Client: What can mutations teach us about this pair, a target and a 94-residue minibinder?

Target, arsenate reductase from Bowdeniella: MSETTIYHNAACSKSRAAMAELAGREVRVINYLATPPSRDELLELLSMLVDEPSALVRRGDSFIAAGLTRADVESAEQVATVLAEHPELMERPVIVARGRAIIGRPTSRVREFLTEG

Starting binder: SRRREEIDERYVEQIDALIDEIEEKLMKGELTAEDFARYVERSKRKIREGLKYAAPERLPLYRDMRYDLSVAAYALEVMIRDRGEEPEDLRALL

Co-folded model of the target and the binder:
Amino acid sequence: MSETTIYHNAACSKSRAAMAELAGREVRVINYLATPPSRDELLELLSMLVDEPSALVRRGDSFIAAGLTRADVESAEQVATVLAEHPELMERPVIVARGRAIIGRPTSRVREFLTEG
Amino acid sequence: SRRREEIDERYVEQIDALIDEIEEKLMKGELTAEDFARYVERSKRKIREGLKYAAPERLPLYRDMRYDLSVAAYALEVMIRDRGEEPEDLRALL
Repeated sequence: MSETTIYHNAACSKSRAAMAELAGREVRVINYLATPPSRDELLELLSMLVDEPSALVRRGDSFIAAGLTRADVESAEQVATVLAEHPELMERPVIVARGRAIIGRPTSRVREFLTEG
Repeated sequence: SRRREEIDERYVEQIDALIDEIEEKLMKGELTAEDFARYVERSKRKIREGLKYAAPERLPLYRDMRYDLSVAAYALEVMIRDRGEEPEDLRALL
């Protein structure tokens, strides 16, 4: 039985939907707001991410309020730095399995990811 | 009540589906400002209606979905600027 990890936020409907797709599996749940990942943990996550590094950063009102720009979140190194300081900007859910990671948006992507293999 | 919960859940599902469509079109580069405005208006109506039924502990879900719309607005503004155009203030629609 393979171990799957989810970076989860219970206030996020997509994160809740991903949790539902993981029902019945052995899953490690990381509440990344309560237990923020370190820069090194984020670099490892980014090394497995199918998406571009910049996709892991939510760029809405909070991003702008933090004084960040697109140029601050282009590389994996920059993204890890930003998210270590601003865990609230992390896109979610993030599903990690089999040495790969995806952003679980839309929720059908999670189902497809879980059936690969 | 059970009926109120079912109505709230239905609205959350409908809003999620609209956000999925927005995000999918953004990823494909197919979202126009006009389409986005229509999606936002539909989403805002459903948020207003759903909030009439939501228990207090469910309110963060609605705030998060509204924030997802702001993320989409920013992304669309960037996409429009990347084409050499000046976007309307799309976040003002929210």

Consultant: The site is rich in positive charge, with the target's Lys14, Arg16 and Arg70 in helices and Arg58, Arg59, Arg92 and Arg105 in loops. The binder meets it mainly with its first and third helices. Every structure and outcome here is computed, and none is measured. Mutated residues are always the binder's, and the partners they touch are the target's.

Client: The first trial is Asp68 to Lys, in the third helix, where Asp68 forms salt bridges with Arg58, Arg92 and Arg105. Does that push affinity up or down?

Consultant: Sharply down, by prediction, and no reliable bound structure emerges. A positive side chain facing that arginine cluster probably turns attraction into repulsion.

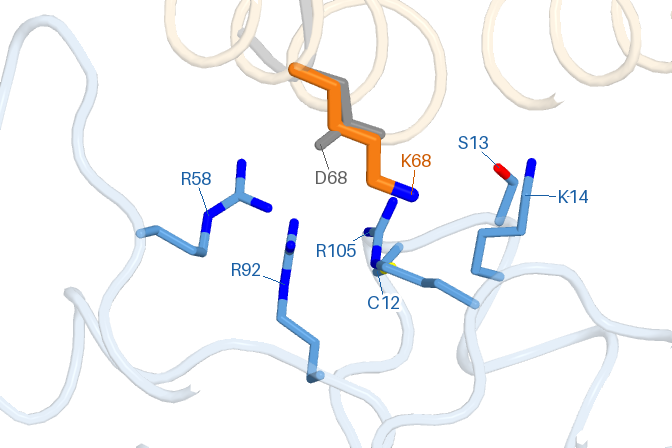
Asp68 to Lys near the target's Arg58, Arg92 and Arg105, with the old side chain gray, the new one orange and target residues blue. Throughout, dashed lines are the polar contacts of just the one model drawn; the text counts only contacts that most of the models share.

Client: Val12 grazes Ser13, Glu23 pairs with Arg105, and Tyr74 rests against Arg59, Phe63 and Ile64. True or false: Val12 to Thr, Glu23 to Ala and Tyr74 to Ile together boost affinity.

Consultant: False; predicted affinity falls steeply, and the binder's placement becomes uncertain. Losing a charge pair and a broad aromatic ring could both matter, but their effects can't be separated here.

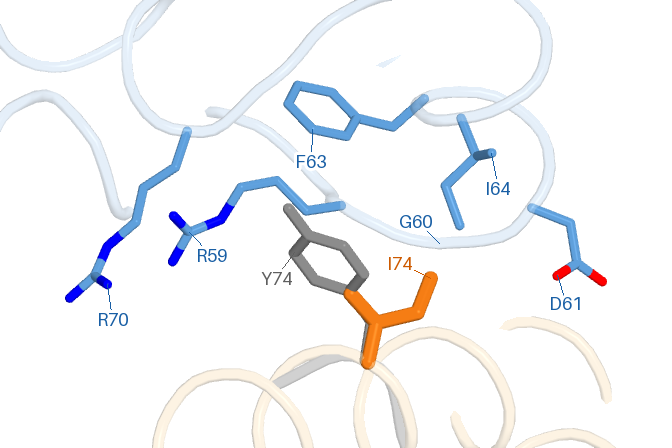
Tyr74 to Ile beside the target's Arg59, Phe63 and Ile64.

Client: Now Glu23 to Gln alone, at that first-helix salt bridge to Arg105. True or false: it binds less tightly than the best design so far.

Consultant: True, it is predicted to bind less tightly. Gln23 lies against Arg105 and Pro106, and the binder's Glu24 reaches Pro106. Since glutamine is similar in size but neutral, the missing charge is the likely cost.

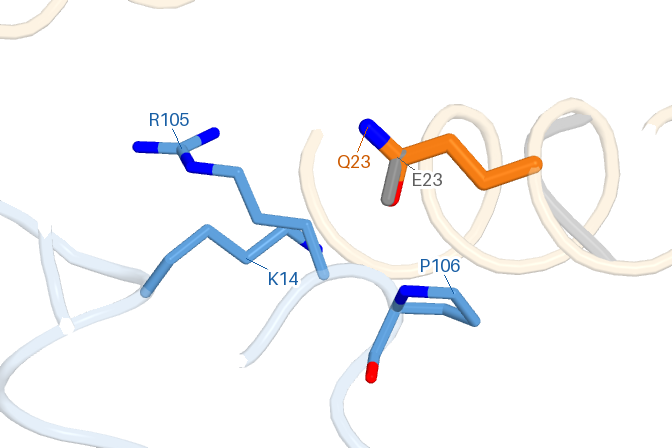
Glu23 to Gln with the target's Lys14, Arg105 and Pro106.

Client: Asp16 hydrogen-bonds to Ser13 and Lys14 and pairs with the lysine's charge. What would you anticipate from Asp16 to Trp, plus Asp68 to Gln at the arginine cluster and Tyr74 to Lys beside Arg59?

Consultant: A large predicted decline, with no dependable pose. Two acids go and a positive charge arrives, which plausibly suits this basic surface poorly. The bulky tryptophan may also crowd its neighbours.

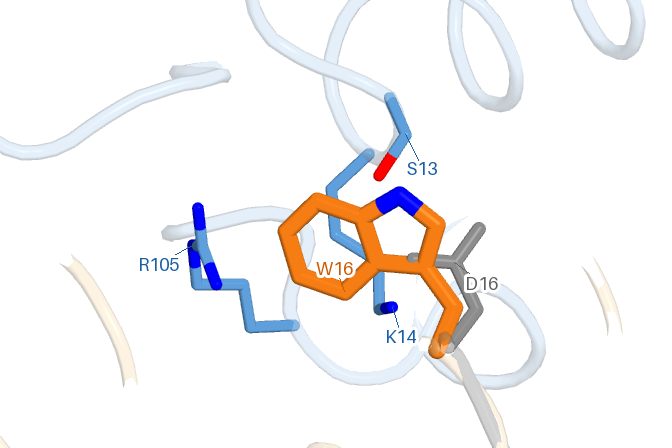
Asp16 to Trp near the target's Ser13, Lys14 and Arg105.

Client: Asp64, in the third helix, sits against Ala11 and Cys12 and bridges to Arg58 and Arg92. Which way, if any, does Asp64 to Asn move binding?

Consultant: Predicted binding stays about level, so Asp64 remains. However, the binder docks differently and Asn64 makes no lasting contact, so this doesn't show that the original pose can spare the charge.

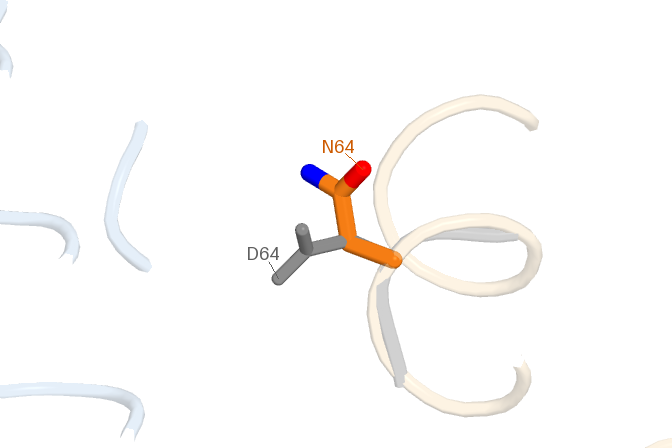
Asp64 to Asn, with no target residue near enough to draw.

Client: Farther along that helix, Val78 leans on Arg70. Is Val78 to Glu an improvement over the best design so far?

Consultant: Yes, a large predicted improvement, and it carries forward. Glu78 still touches Arg70 and adds a salt bridge to Arg59, probably because it offers both reach and negative charge. The binder's Leu61 also gains contact with Cys12, and its Tyr67 hydrogen-bonds to the backbone of the target's Asp61.

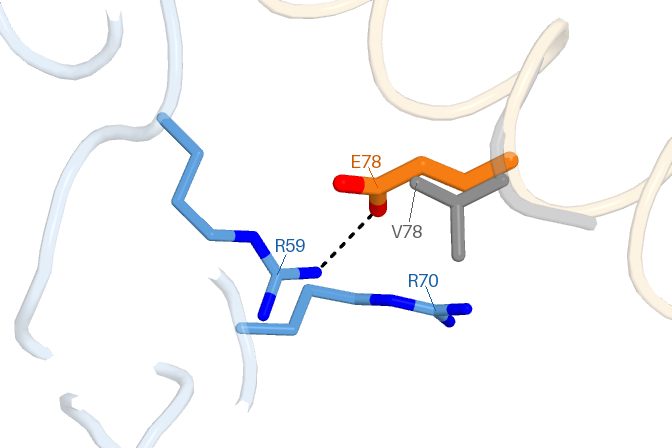
Val78 to Glu with the target's Arg59 and Arg70.

Client: Leu61 covers Ala11, Cys12, Ser13 and Arg16, while Val71 and Glu78 meet Arg59. What's your opinion of Leu61 to Ser, Val71 to Glu and Glu78 to Tyr: up or down?

Consultant: Far down, in the predictions. Glu71 pairs with Arg59, but Ser61 only brushes Ala11 and Tyr78 holds no stable contact. The pose shifts, and the binder's Glu23 loses Arg105. The new charge pair apparently can't offset those losses.

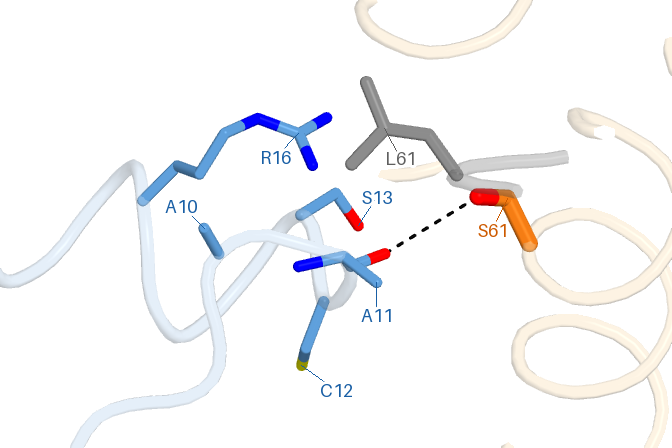
Leu61 to Ser beside the target's Ala11, Cys12, Ser13 and Arg16.

Client: Asp64 pairs with Arg92, Glu78 with Arg59, and Asp82 with Arg70. True or false: Asp64 to Tyr, Glu78 to Trp and Asp82 to Ser raise affinity.

Consultant: False; computed affinity drops heavily, and no convincing complex forms. Stripping these acids while adding large rings probably spoils both charge matching and fit.

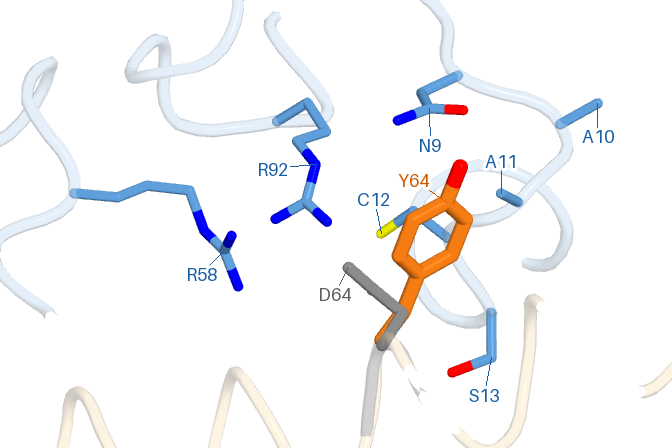
Asp64 to Tyr near the target's Ala11, Cys12, Arg58 and Arg92.

Client: Take Glu78 to Met by itself, where the glutamate meets Arg59 and Arg70. True or false: binding is looser than in the best design so far.

Consultant: True, it is expected to be looser. Met78 keeps touching Arg70, but the Arg59 salt bridge goes, as does Tyr67's bond to the target's Asp61 backbone. Length without charge seems insufficient here.

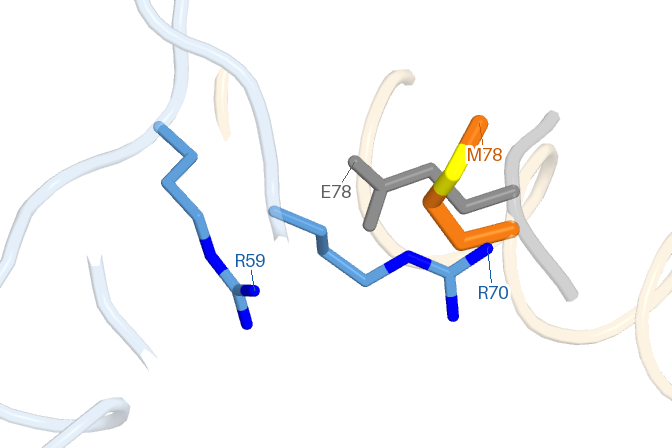
Glu78 to Met with the target's Arg59 and Arg70.

Client: Ile19 skims Lys14 and Arg105. Tyr67 lies along the target's Arg58, Gly60 and Asp61, hydrogen-bonding to the Asp61 and Ser62 backbone. What would you anticipate from Ile19 to Ser and Tyr67 to Asp, with Glu78 to Gln at the Arg59 bridge?

Consultant: A predicted decline. Ser19 hydrogen-bonds to Lys14, Asp67 pairs with Arg58, and Gln78 hydrogen-bonds to Arg70. These may not repay the loss of tyrosine's backbone bonds and the salt bridges from the binder's Glu78 and Asp16.

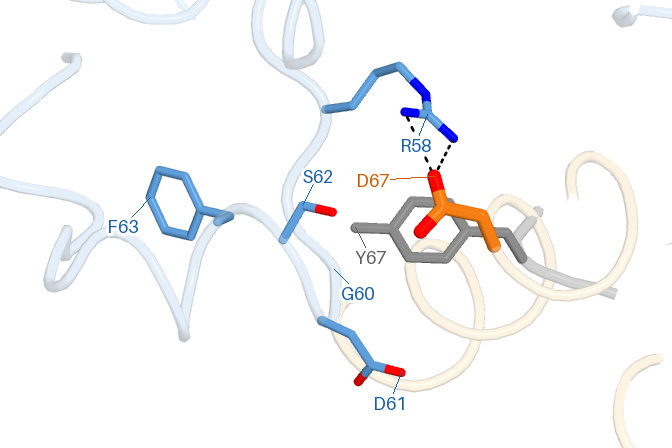
Tyr67 to Asp beside the target's Arg58, Gly60, Asp61 and Ser62.

Client: Asp82, near the third helix's end, pairs with Arg70. In what direction, if any, does Asp82 to Glu move binding?

Consultant: Downward, by prediction. Glu82 finds no consistent partner and Glu78 stops packing against Arg70, although Tyr74 gains contacts with the target's Gly60 and Asp61. The charge is unchanged, so the extra carbon probably misplaces the acid.

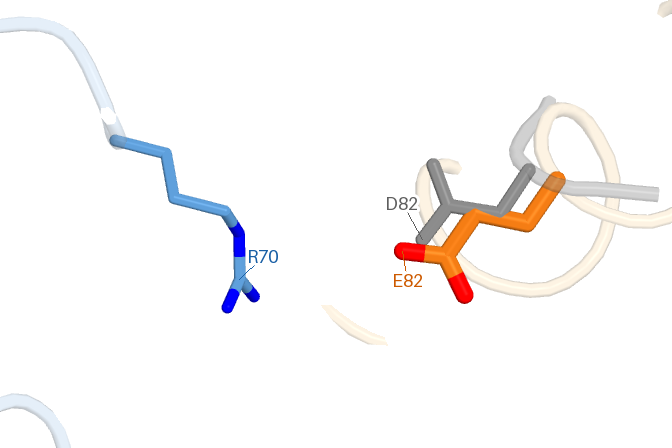
Asp82 to Glu with the target's Arg70.

Client: Is Tyr67 to Leu, where the tyrosine bonds to the target's Asp61 and Ser62 backbone, an improvement over the best design so far?

Consultant: No, it's a big predicted step backward. Leu67 has no persistent contact, and the binder's Leu61 loses Ala11 and Arg16. Leucine lacks both ring and hydroxyl, which suggests that tyrosine helps seat the whole helix.

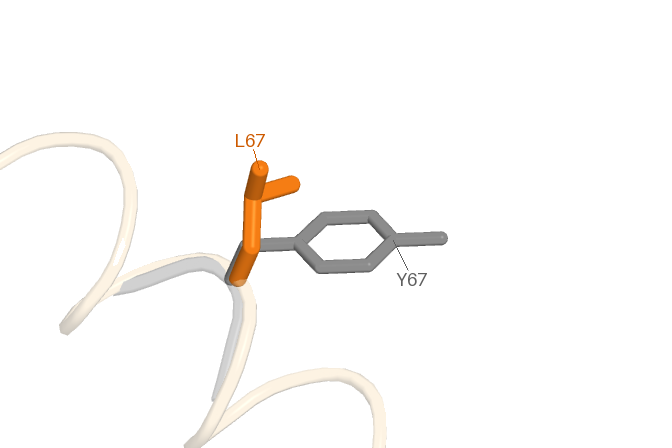
Tyr67 to Leu, with no target residue within drawing range.

Client: In the first helix, Asp16 bonds to Ser13 and Lys14, including a salt bridge. Does Asp16 to Ser push affinity up or down?

Consultant: Up, in the predictions, and Ser16 is kept. It retains the backbone hydrogen bond with Lys14 and makes another to that residue, giving up the salt bridge and the Ser13 bond. A small polar group may fit more comfortably, but the contacts don't really explain the gain.

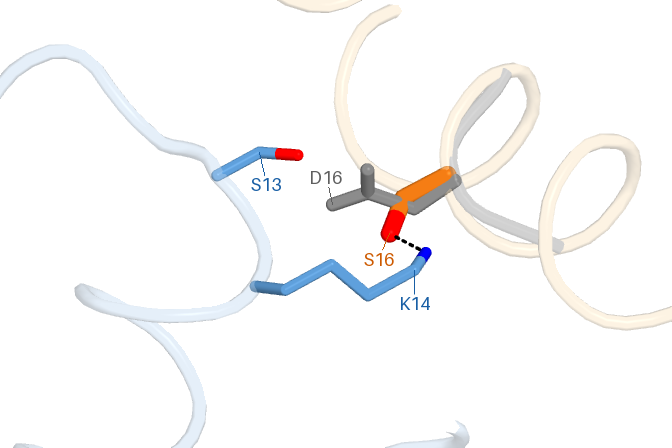
Asp16 to Ser with the target's Ser13 and Lys14.

Client: Asp64 currently touches Ala11 and Cys12 and pairs with Arg92. True or false: Asp64 to Glu boosts affinity.

Consultant: False; modelled affinity goes down. Glu64 pairs with both Arg58 and Arg92 and keeps Ala11, but loses Cys12. A shorter side chain may nestle better against this loop, and more salt bridges needn't mean tighter binding.

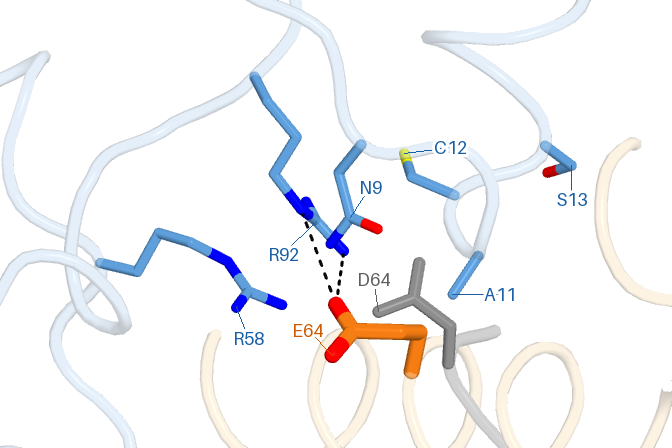
Asp64 to Glu among the target's Ala11, Cys12, Arg58 and Arg92.

Client: Val71 touches Arg59, while Met27 in the first helix and Asp35 in the second have no regular partners. True or false: Met27 to Arg, Asp35 to Glu and Val71 to Leu bind less tightly than the best design so far.

Consultant: False; the variant is predicted to bind more tightly, and all three mutations carry forward. Leu71 spans Arg58 and Arg59, Arg27 just grazes Arg105 and Pro106, and Glu35 makes no firm contact. Leucine's wider packing is a plausible reason, though no trial isolates it.

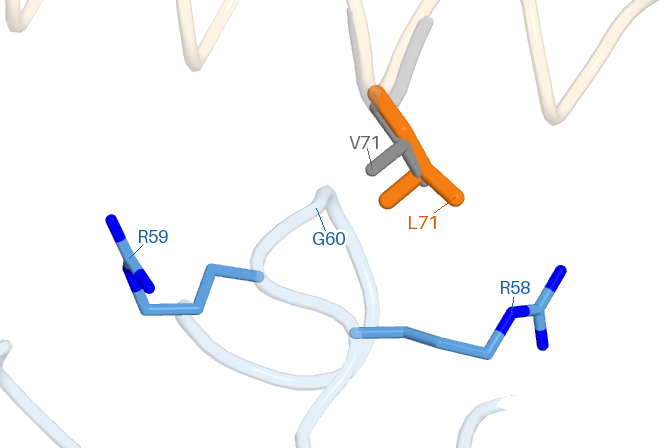
Val71 to Leu with the target's Arg58, Arg59 and Gly60.

Client: Tyr74 now lies against the target's Gly60, Asp61 and Ile64, and hydrogen-bonds to that aspartate. What would you anticipate from Tyr74 to Gln?

Consultant: A predicted decline. Gln74 keeps only Gly60, and Tyr67 loses its Ser62 bond, although the binder's Arg91 pairs with the target's Asp61. Glutamine probably can't cover the surface that the ring does.

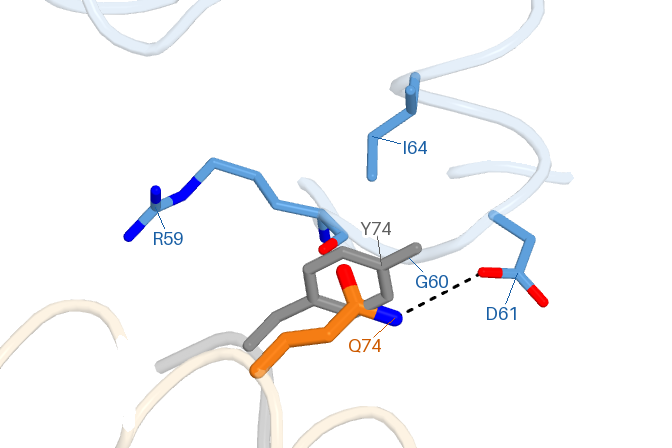
Tyr74 to Gln beside the target's Gly60, Asp61 and Ile64.

Client: Asp20 pairs with Lys14 and touches Pro106, Glu23 pairs with Arg105, and Leu61 covers the patch around Cys12. Which way do Asp20 to Asn, Glu23 to Val and Leu61 to Asp move binding?

Consultant: Steeply downward, by prediction, leaving no trustworthy pose. Two salt bridges are removed and a charge replaces nonpolar packing, and any of these could contribute.

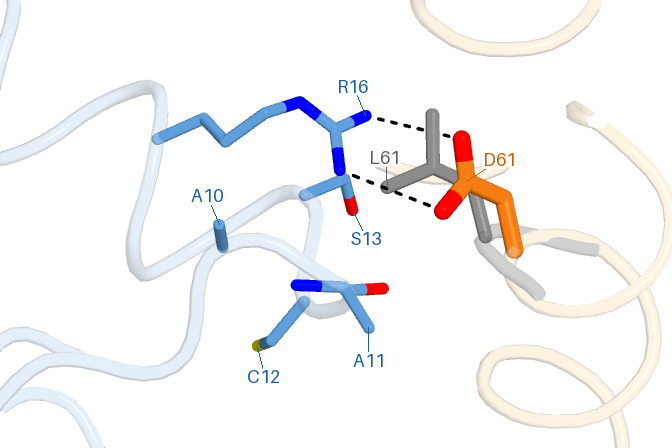
Leu61 to Asp near the target's Ala11, Cys12, Ser13 and Arg16.

Client: Asp20 and Glu23 hold Lys14 and Arg105, and Asp68 holds Arg58 and Arg105. Do Asp20 to Glu, Glu23 to Lys and Asp68 to Asn improve on the best design so far?

Consultant: No, they are a major predicted step backward, without a settled docking position. Arg105 loses both acidic partners and would face a lysine, which is a likely explanation.

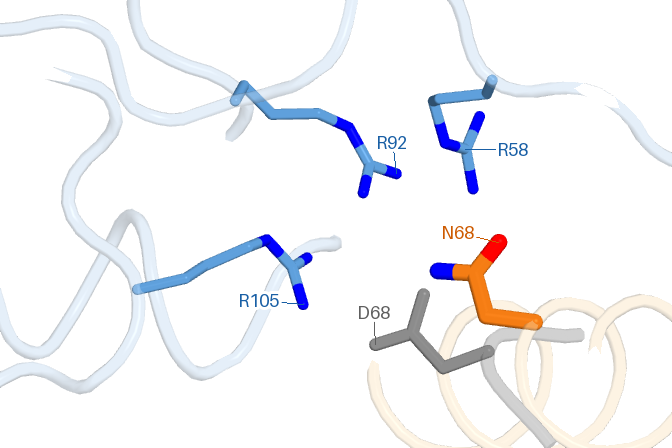
Asp68 to Asn near the target's Arg58, Arg92 and Arg105.

Client: Which design is best overall?

Consultant: The one combining Asp16 to Ser, Met27 to Arg, Asp35 to Glu, Val71 to Leu and Val78 to Glu. Its interface is confidently modelled, and it is predicted to bind far better than the start.

Its sequence: SRRREEIDERYVEQISALIDEIEEKLRKGELTAEEFARYVERSKRKIREGLKYAAPERLPLYRDMRYDLSLAAYALEEMIRDRGEEPEDLRALL

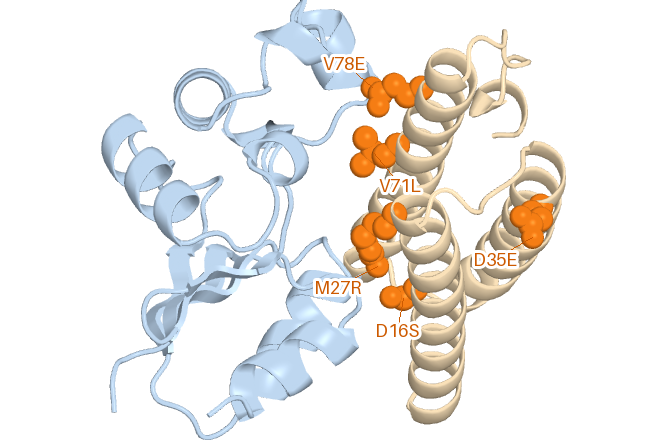
The whole final complex, with the target pale blue, the binder pale orange and side chains that differ from the start as orange spheres.

Client: So what does this target want from a binder?

Consultant: The predictions favor well-placed acids: the binder's Glu23 and Asp68 at the target's Arg105, Asp68 and Asp64 at Arg58, Asp64 at Arg92, Glu78 at Arg59 and Arg70, and Asp82 at Arg70. Asp20 pairs with Lys14, though it never changes alone. Length matters, with aspartate preferred to glutamate at binder positions 64 and 82, while position 16 does better with a small, neutral serine.

They also favor the binder's Tyr67 and Tyr74, which combine packing with hydrogen bonds along the target's Arg58 to Ile64 stretch. Leucine appears to suit binder positions 61 and 71, though the evidence comes from combined mutations. Avoid positive charge facing the arginine cluster, neutral replacements for Glu23 or Glu78, and trading either tyrosine for a smaller side chain.